Scientist: A phenylalanine sits beside a tyrosine and a histidine on a helical patch of our target, the HTH-type transcriptional activator Btr from Agathobaculum sp.

The target sequence is: MSLDRVAQKVNISPNYFSAMFSQEIGQTFIEYLTGKRIAEAKRMLRQTDMRSSEIAFAVGFRDSHYFSFVFKKVAGCTPSEYRRGDKR

The starting minibinder, 89 residues long, is: MIRRIKRQLDHLTERFDGSESSGEEIVAEIALQLPPRMAALFTEIMGSILRGLAAEAAMTPSGKISREDLRKALDFALDQVEEAEEAAQ

Backbone model:
């Protein structure tokens, strides 16, 4: 779900929604959405044998390199390391 | 070689202006310091990450990629290139 689609549903501008979201939640909408996608990716890494690239697509990324970078930024380890149990 | 480049990332990113094109210039400068096979992979990985970072930045008021995110991306991509080169041995 994109910021534009959310803003459209509530009939307000994307910039205003983003500002309101940040003020209310204490993080940007993108940071919130990214956190949700990475949480789902963690679950899939432990519960399936799917390749990391397939998981990236399944949780809404269009690019596996960017997914791996974001995953490491959020989780502190790569998807491969996470699957092995190197991080909780 | 990779270690030396990683130690220089603060300097190499000093003039980063937050744009995708500025990031591409820094990537090119680093790629010139790498053997052709490693440079090709580094550029591929960074092209992908820069595209994602730029799309993310477009959703912020500034519209700019943060220097911290660029630095982390460069460090990550260099690690990936090093890993791939070691696996090919």

Colleague: All the structures and binding outcomes we discuss are computed, not measured.

Scientist: Is the binder's E56H variant predicted to be better, worse or the same as the starting design?

Colleague: Worse. E56, on binder helix 3, lies against target I30 and hydrogen-bonds to target Y66. With histidine there is no reliable bound structure, so I can only infer that the ring is a poor substitute for the carboxylate. The start remains the running best.

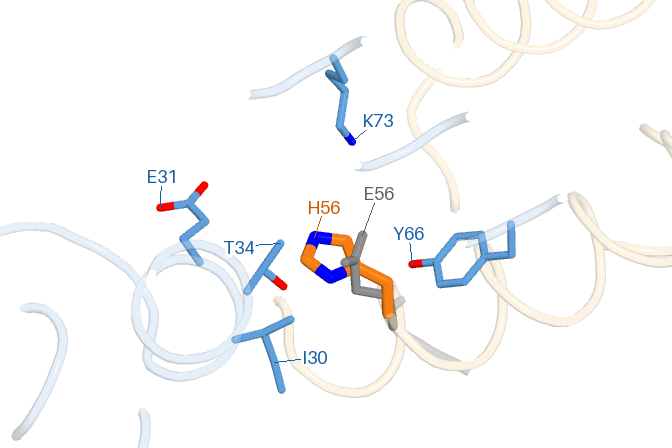
E56H laid onto the earlier pose, with the old side chain gray, the new one orange, and target residues including I30 and Y66 blue. Here and below, any dashes link polar atoms that lie close in one sampled model; the text follows the consensus of the predictions, so the two can differ.

Scientist: After L53F, does the binder hold the target more or less avidly?

Colleague: Less avidly, the prediction suggests. L53, also on helix 3, rests against target Y66, and the phenylalanine design cannot be placed with confidence. A broad, rigid ring may fit there less easily than leucine, which stays.

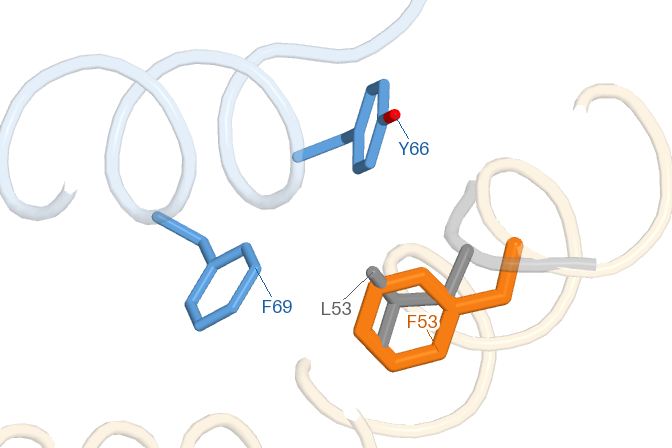
L53F beside target Y66 and F69.

Scientist: Is S48M deleterious to binding?

Colleague: Yes, severely so in the prediction. On helix 3, S48 hydrogen-bonds to target D63 and touches target H65. Methionine leaves the binding mode uncertain, probably because it is too long for the space. We keep serine.

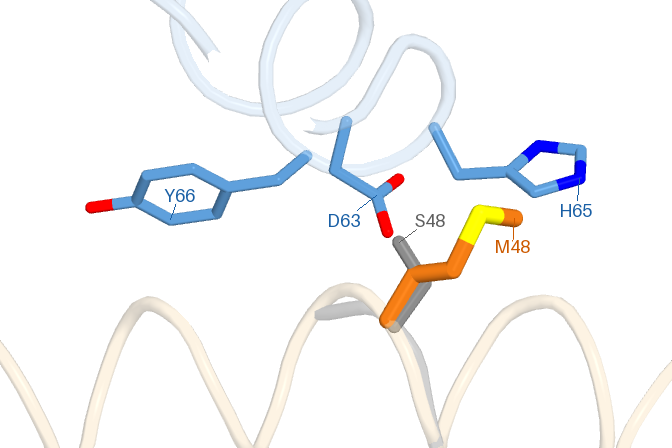
S48M overlaid on the earlier pose, near target D63, H65 and Y66.

Scientist: Up, down or flat: binding after the binder's K72L swap?

Colleague: Up, as computed. This helix 4 position contacts target F69 with either side chain. The partner is unchanged, but leucine plausibly offers the ring a better nonpolar surface without bringing a charge along. K72L joins the running best.

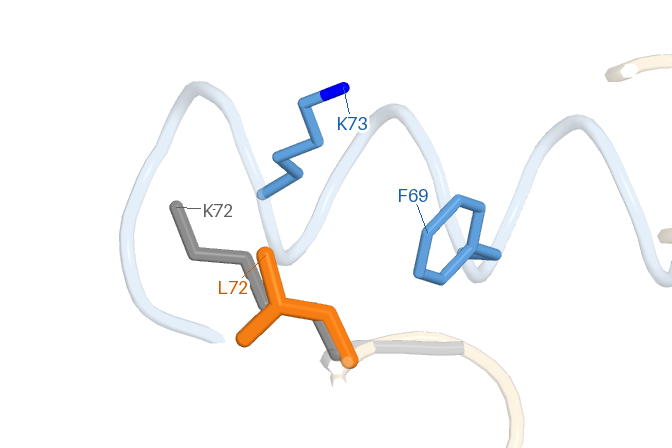
K72L with target F69 and K73.

Scientist: How does F76W affect the thermodynamic favourability of binding?

Colleague: It is predicted to fall sharply. F76, on helix 4, nestles among the target's S68, F69 and K72. Tryptophan is aromatic too, yet yields no dependable complex, which suggests its double ring is too large for that niche. F76 stays.

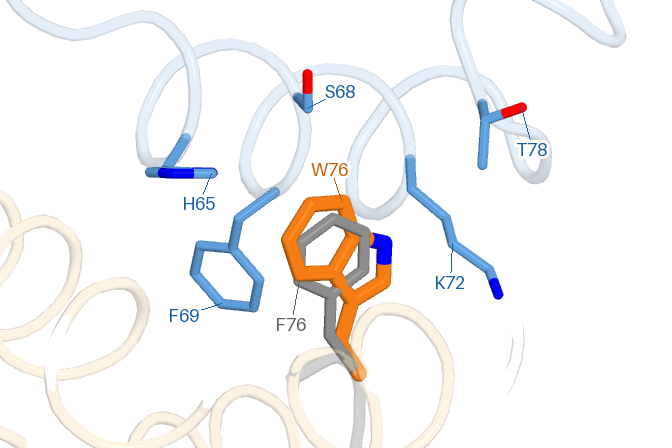
F76W superimposed on the earlier pose, among target residues including S68, F69 and K72.

Scientist: Is the D69I design better, worse or the same as the running best?

Colleague: Far worse, by prediction. Binder D69, on helix 4, forms a salt bridge with target K73. Isoleucine cannot pair with that charge, which may be why the design finds no clear docking position. The aspartate is retained.

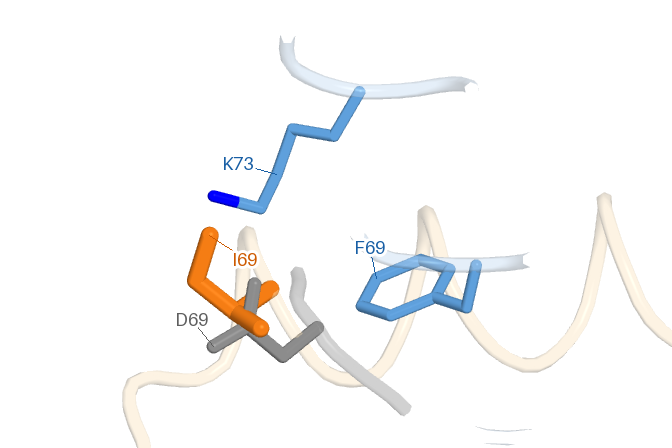
D69I next to target F69 and K73.

Scientist: With S48G, is binding more or less avid?

Colleague: More avid, it seems from the model. Glycine gives up serine's hydrogen bond and only grazes target D63 and Y66. Elsewhere, binder E44 gains a hydrogen bond to target H65, while binder D79 loses a salt bridge to target K72. Given the methionine result, I infer that room for helix 3 matters more here than the hydroxyl does. S48G is carried forward with K72L.

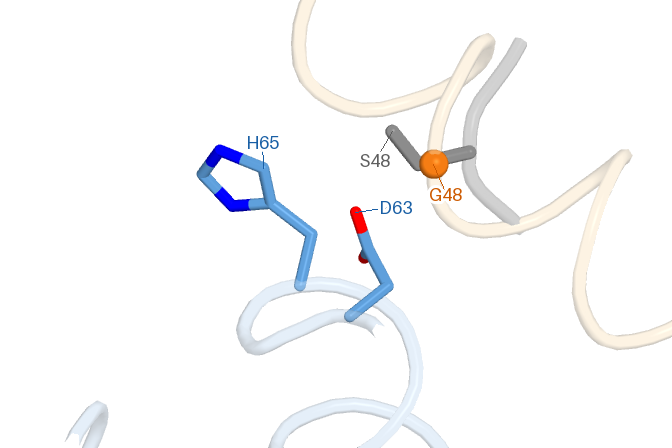
S48G near target D63 and H65.

Scientist: Does E56D harm binding?

Colleague: No, it is predicted to help. In the running best, E56 touches target I30 and Y66 but no longer has its hydrogen bond to the tyrosine. Aspartate keeps both contacts and makes that bond, although binder E44 loses its own to target H65. Being one carbon shorter may position the carboxylate better. E56D enters the running best.

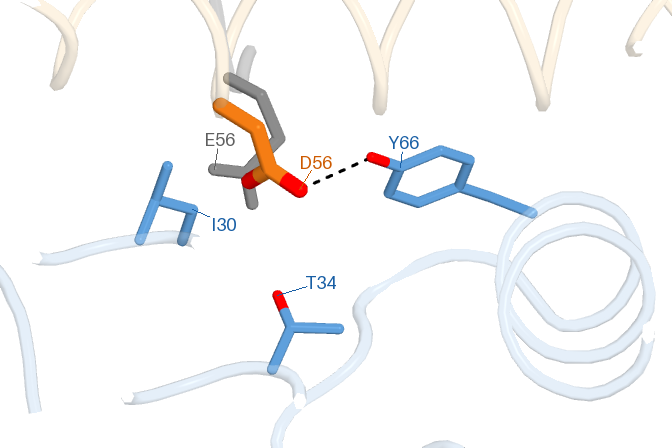
E56D with target I30, T34 and Y66.

Scientist: Does binding go up, down or stay flat after G48F?

Colleague: Steeply down, in the prediction. Glycine just brushes target D63 and Y66, and with phenylalanine no trustworthy arrangement emerges. Glycine beats serine here and both bulky residues fare badly, so crowding is the likely cause. G48 stays.

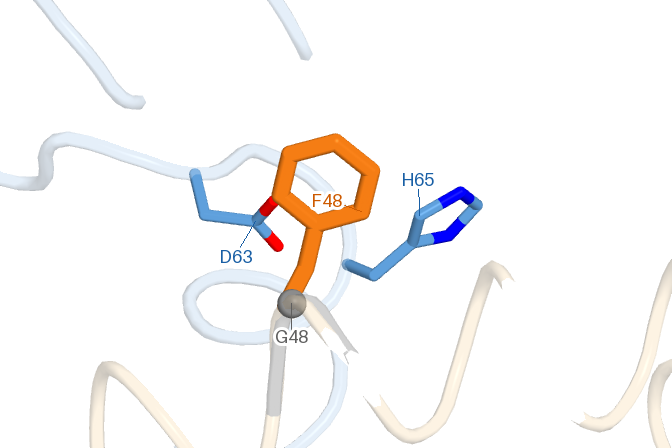
G48F placed on the earlier pose, beside target D63 and H65.

Scientist: What does I45Y do to the favourability of binding?

Colleague: It is essentially unaffected, as modelled. Isoleucine and tyrosine both lean on target H65 from helix 3. The position seems to have room for a ring without rewarding it, so the running best keeps I45.

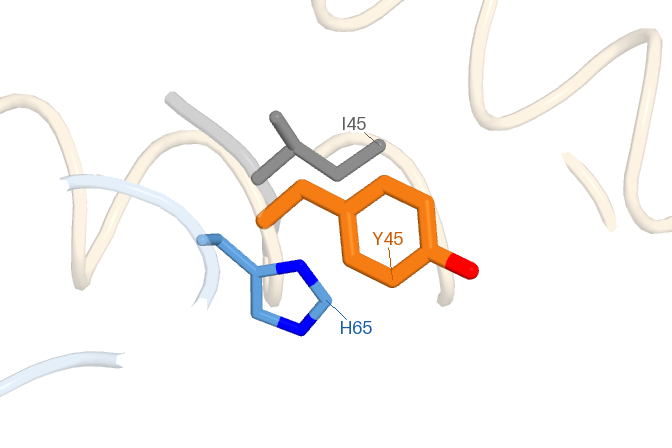
I45Y against target H65.

Scientist: How does D56L compare with the running best: better, worse or the same?

Colleague: Much worse, computationally. D56 touches target I30 and Y66 and hydrogen-bonds to the latter, whereas the leucine design has no settled placement. Leucine branches similarly but cannot accept that bond, suggesting that nonpolar contact alone is insufficient here. We keep D56.

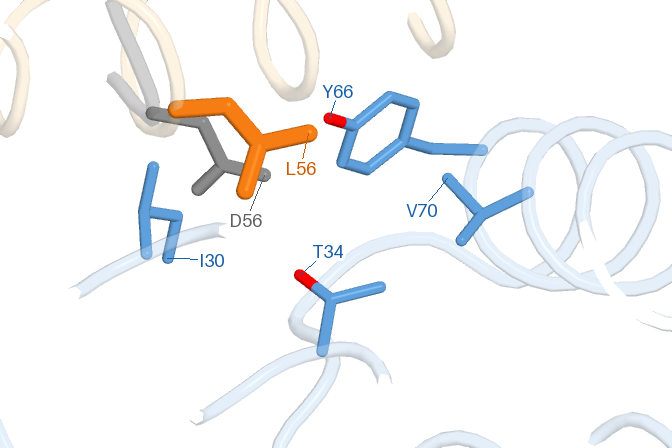
D56L laid onto the earlier pose, with target I30, T34, Y66 and V70.

Scientist: After T13L, does the binder bind more or less avidly?

Colleague: Apparently neither; predicted binding looks unchanged. Position 13 is on helix 1 and makes no lasting contact with the target as either residue. Binder M59 picks up a contact with target F29, without evident benefit. The swap is left out.

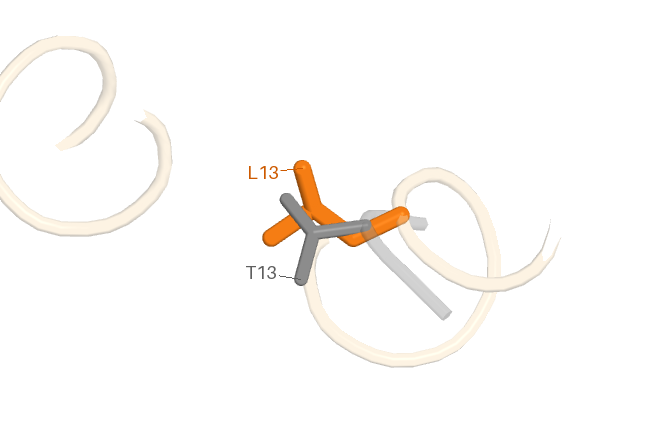
T13L, with no target residue close enough to be drawn.

Scientist: Is G52A detrimental to binding?

Colleague: Yes, the predicted loss is large. G52, on helix 3, scarcely meets target Y66, while alanine presses against it. Binder D79 regains its salt bridge to target K72, but binder R51 loses its bridge to target D63, and binder D56 loses its packing against I30 and Y66. One added methyl group seems to prop the helix away from its other partners. Glycine stays.

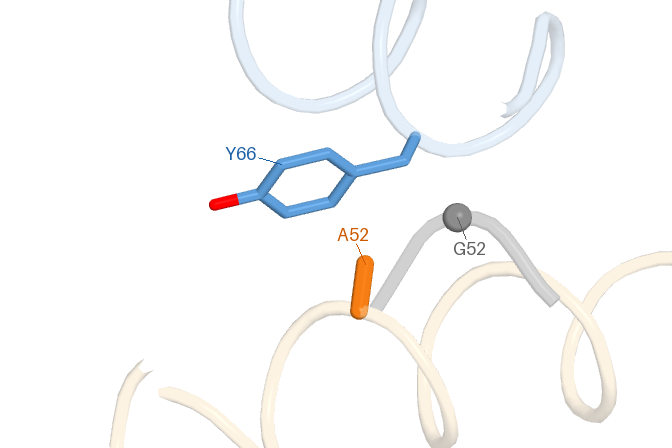
G52A facing target Y66.

Scientist: Up, down or flat for A73S?

Colleague: Flat, according to the prediction. Alanine and serine both sit against target F69 from helix 4. Serine is presumably small enough to fit despite its hydroxyl. The running best keeps alanine.

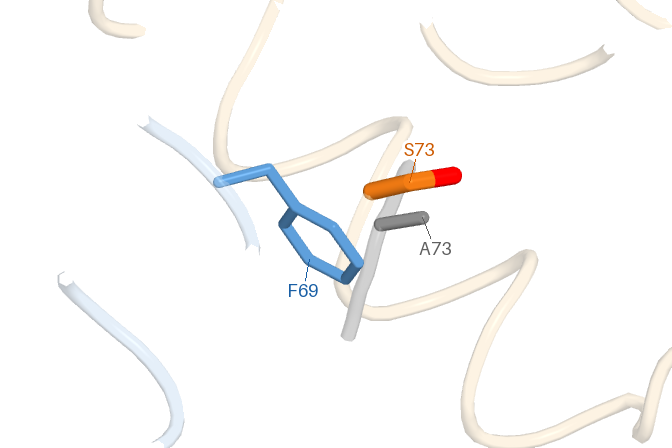
A73S beside target F69.

Scientist: And how is the favourability of binding affected by A73W?

Colleague: It drops a long way in the calculation. Alanine's contact with target F69 gives way to a complex too uncertain to interpret. Since serine is tolerated, size is the likelier problem: there seems to be no room for tryptophan. A73 stays.

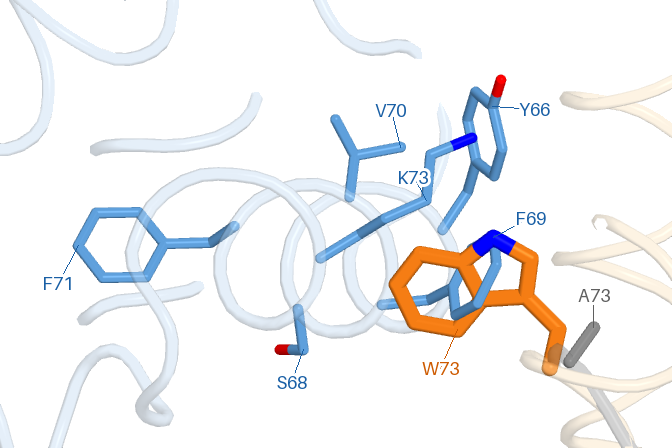
A73W overlaid on the earlier pose, near target residues including Y66, F69 and K73.

Scientist: Is the M59F design a better binder, a worse one or the same?

Colleague: About the same, as predicted. At the end of helix 3, M59 contacts target L3 and I30, and its backbone hydrogen-bonds to target S18. Phenylalanine keeps L3 and the backbone bond while exchanging I30 for target D4. The trade appears even, and methionine stays.

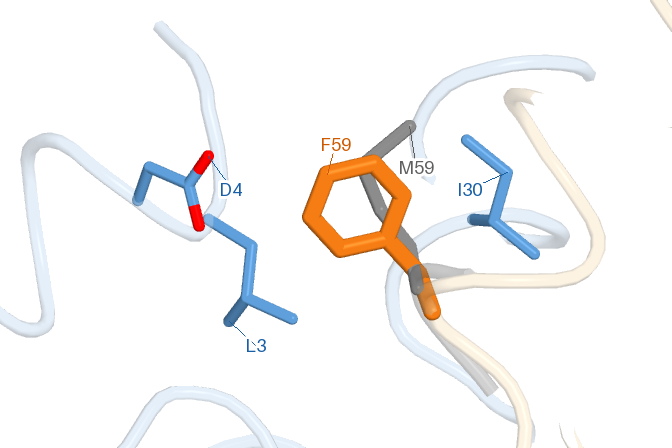
M59F with target L3, D4 and I30.

Scientist: Does L72V leave binding more or less avid?

Colleague: Less avid, the model suggests. Valine still touches target F69, so the contacts alone do not explain the decline. Its shorter reach may cover the ring less well, and it generally suits helices less than leucine does. L72 is kept.

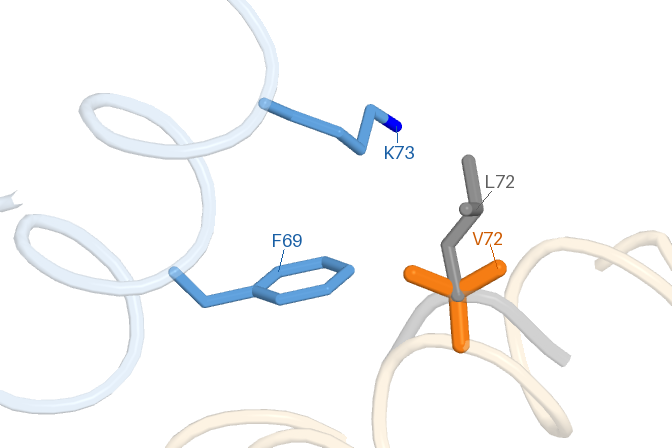
L72V next to target F69 and K73.

Scientist: Which design comes out best overall?

Colleague: The one carrying S48G/E56D/K72L, which is predicted to bind far better than the start.

Its sequence is: MIRRIKRQLDHLTERFDGSESSGEEIVAEIALQLPPRMAALFTEIMGGILRGLAADAAMTPSGKISREDLRLALDFALDQVEEAEEAAQ

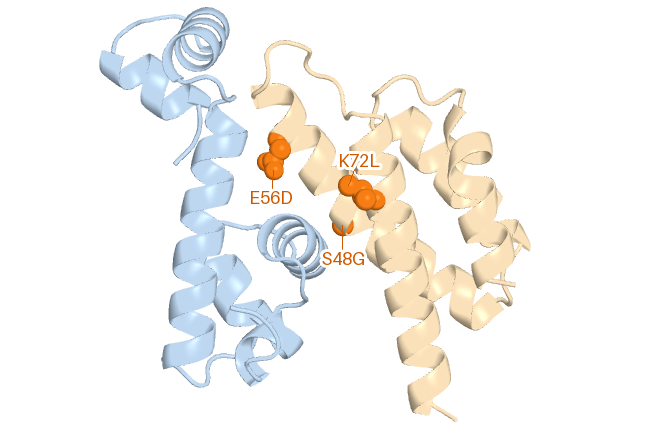
The whole final complex, with the target pale blue, the binder pale orange and the S48G/E56D/K72L positions as orange spheres.

Scientist: So what does this target want from a binder?

Colleague: The predictions favor two helices fitted closely around target H65, Y66 and F69. On binder helix 3, I49 touches all three, and leucine at 53 lies against Y66. Glycine is preferred at 48 and 52, apparently to let the helix sit close. Position 56 does best with aspartate, a short acid that hydrogen-bonds to Y66. On binder helix 4, target F69 is best served by leucine at 72, a small residue at 73 and phenylalanine at 76. Salt bridges flank this core, from binder R51 to target D63 and from binder D69 to target K73, though no swap tests R51 or I49 directly.

Binder positions 13, 45 and 59 tolerate the swaps tried without gaining from them. The predictions disfavor added bulk at 48 or 52, larger aromatic side chains at 53, 73 or 76, lysine or valine at 72, and giving up the acids at 56 and 69.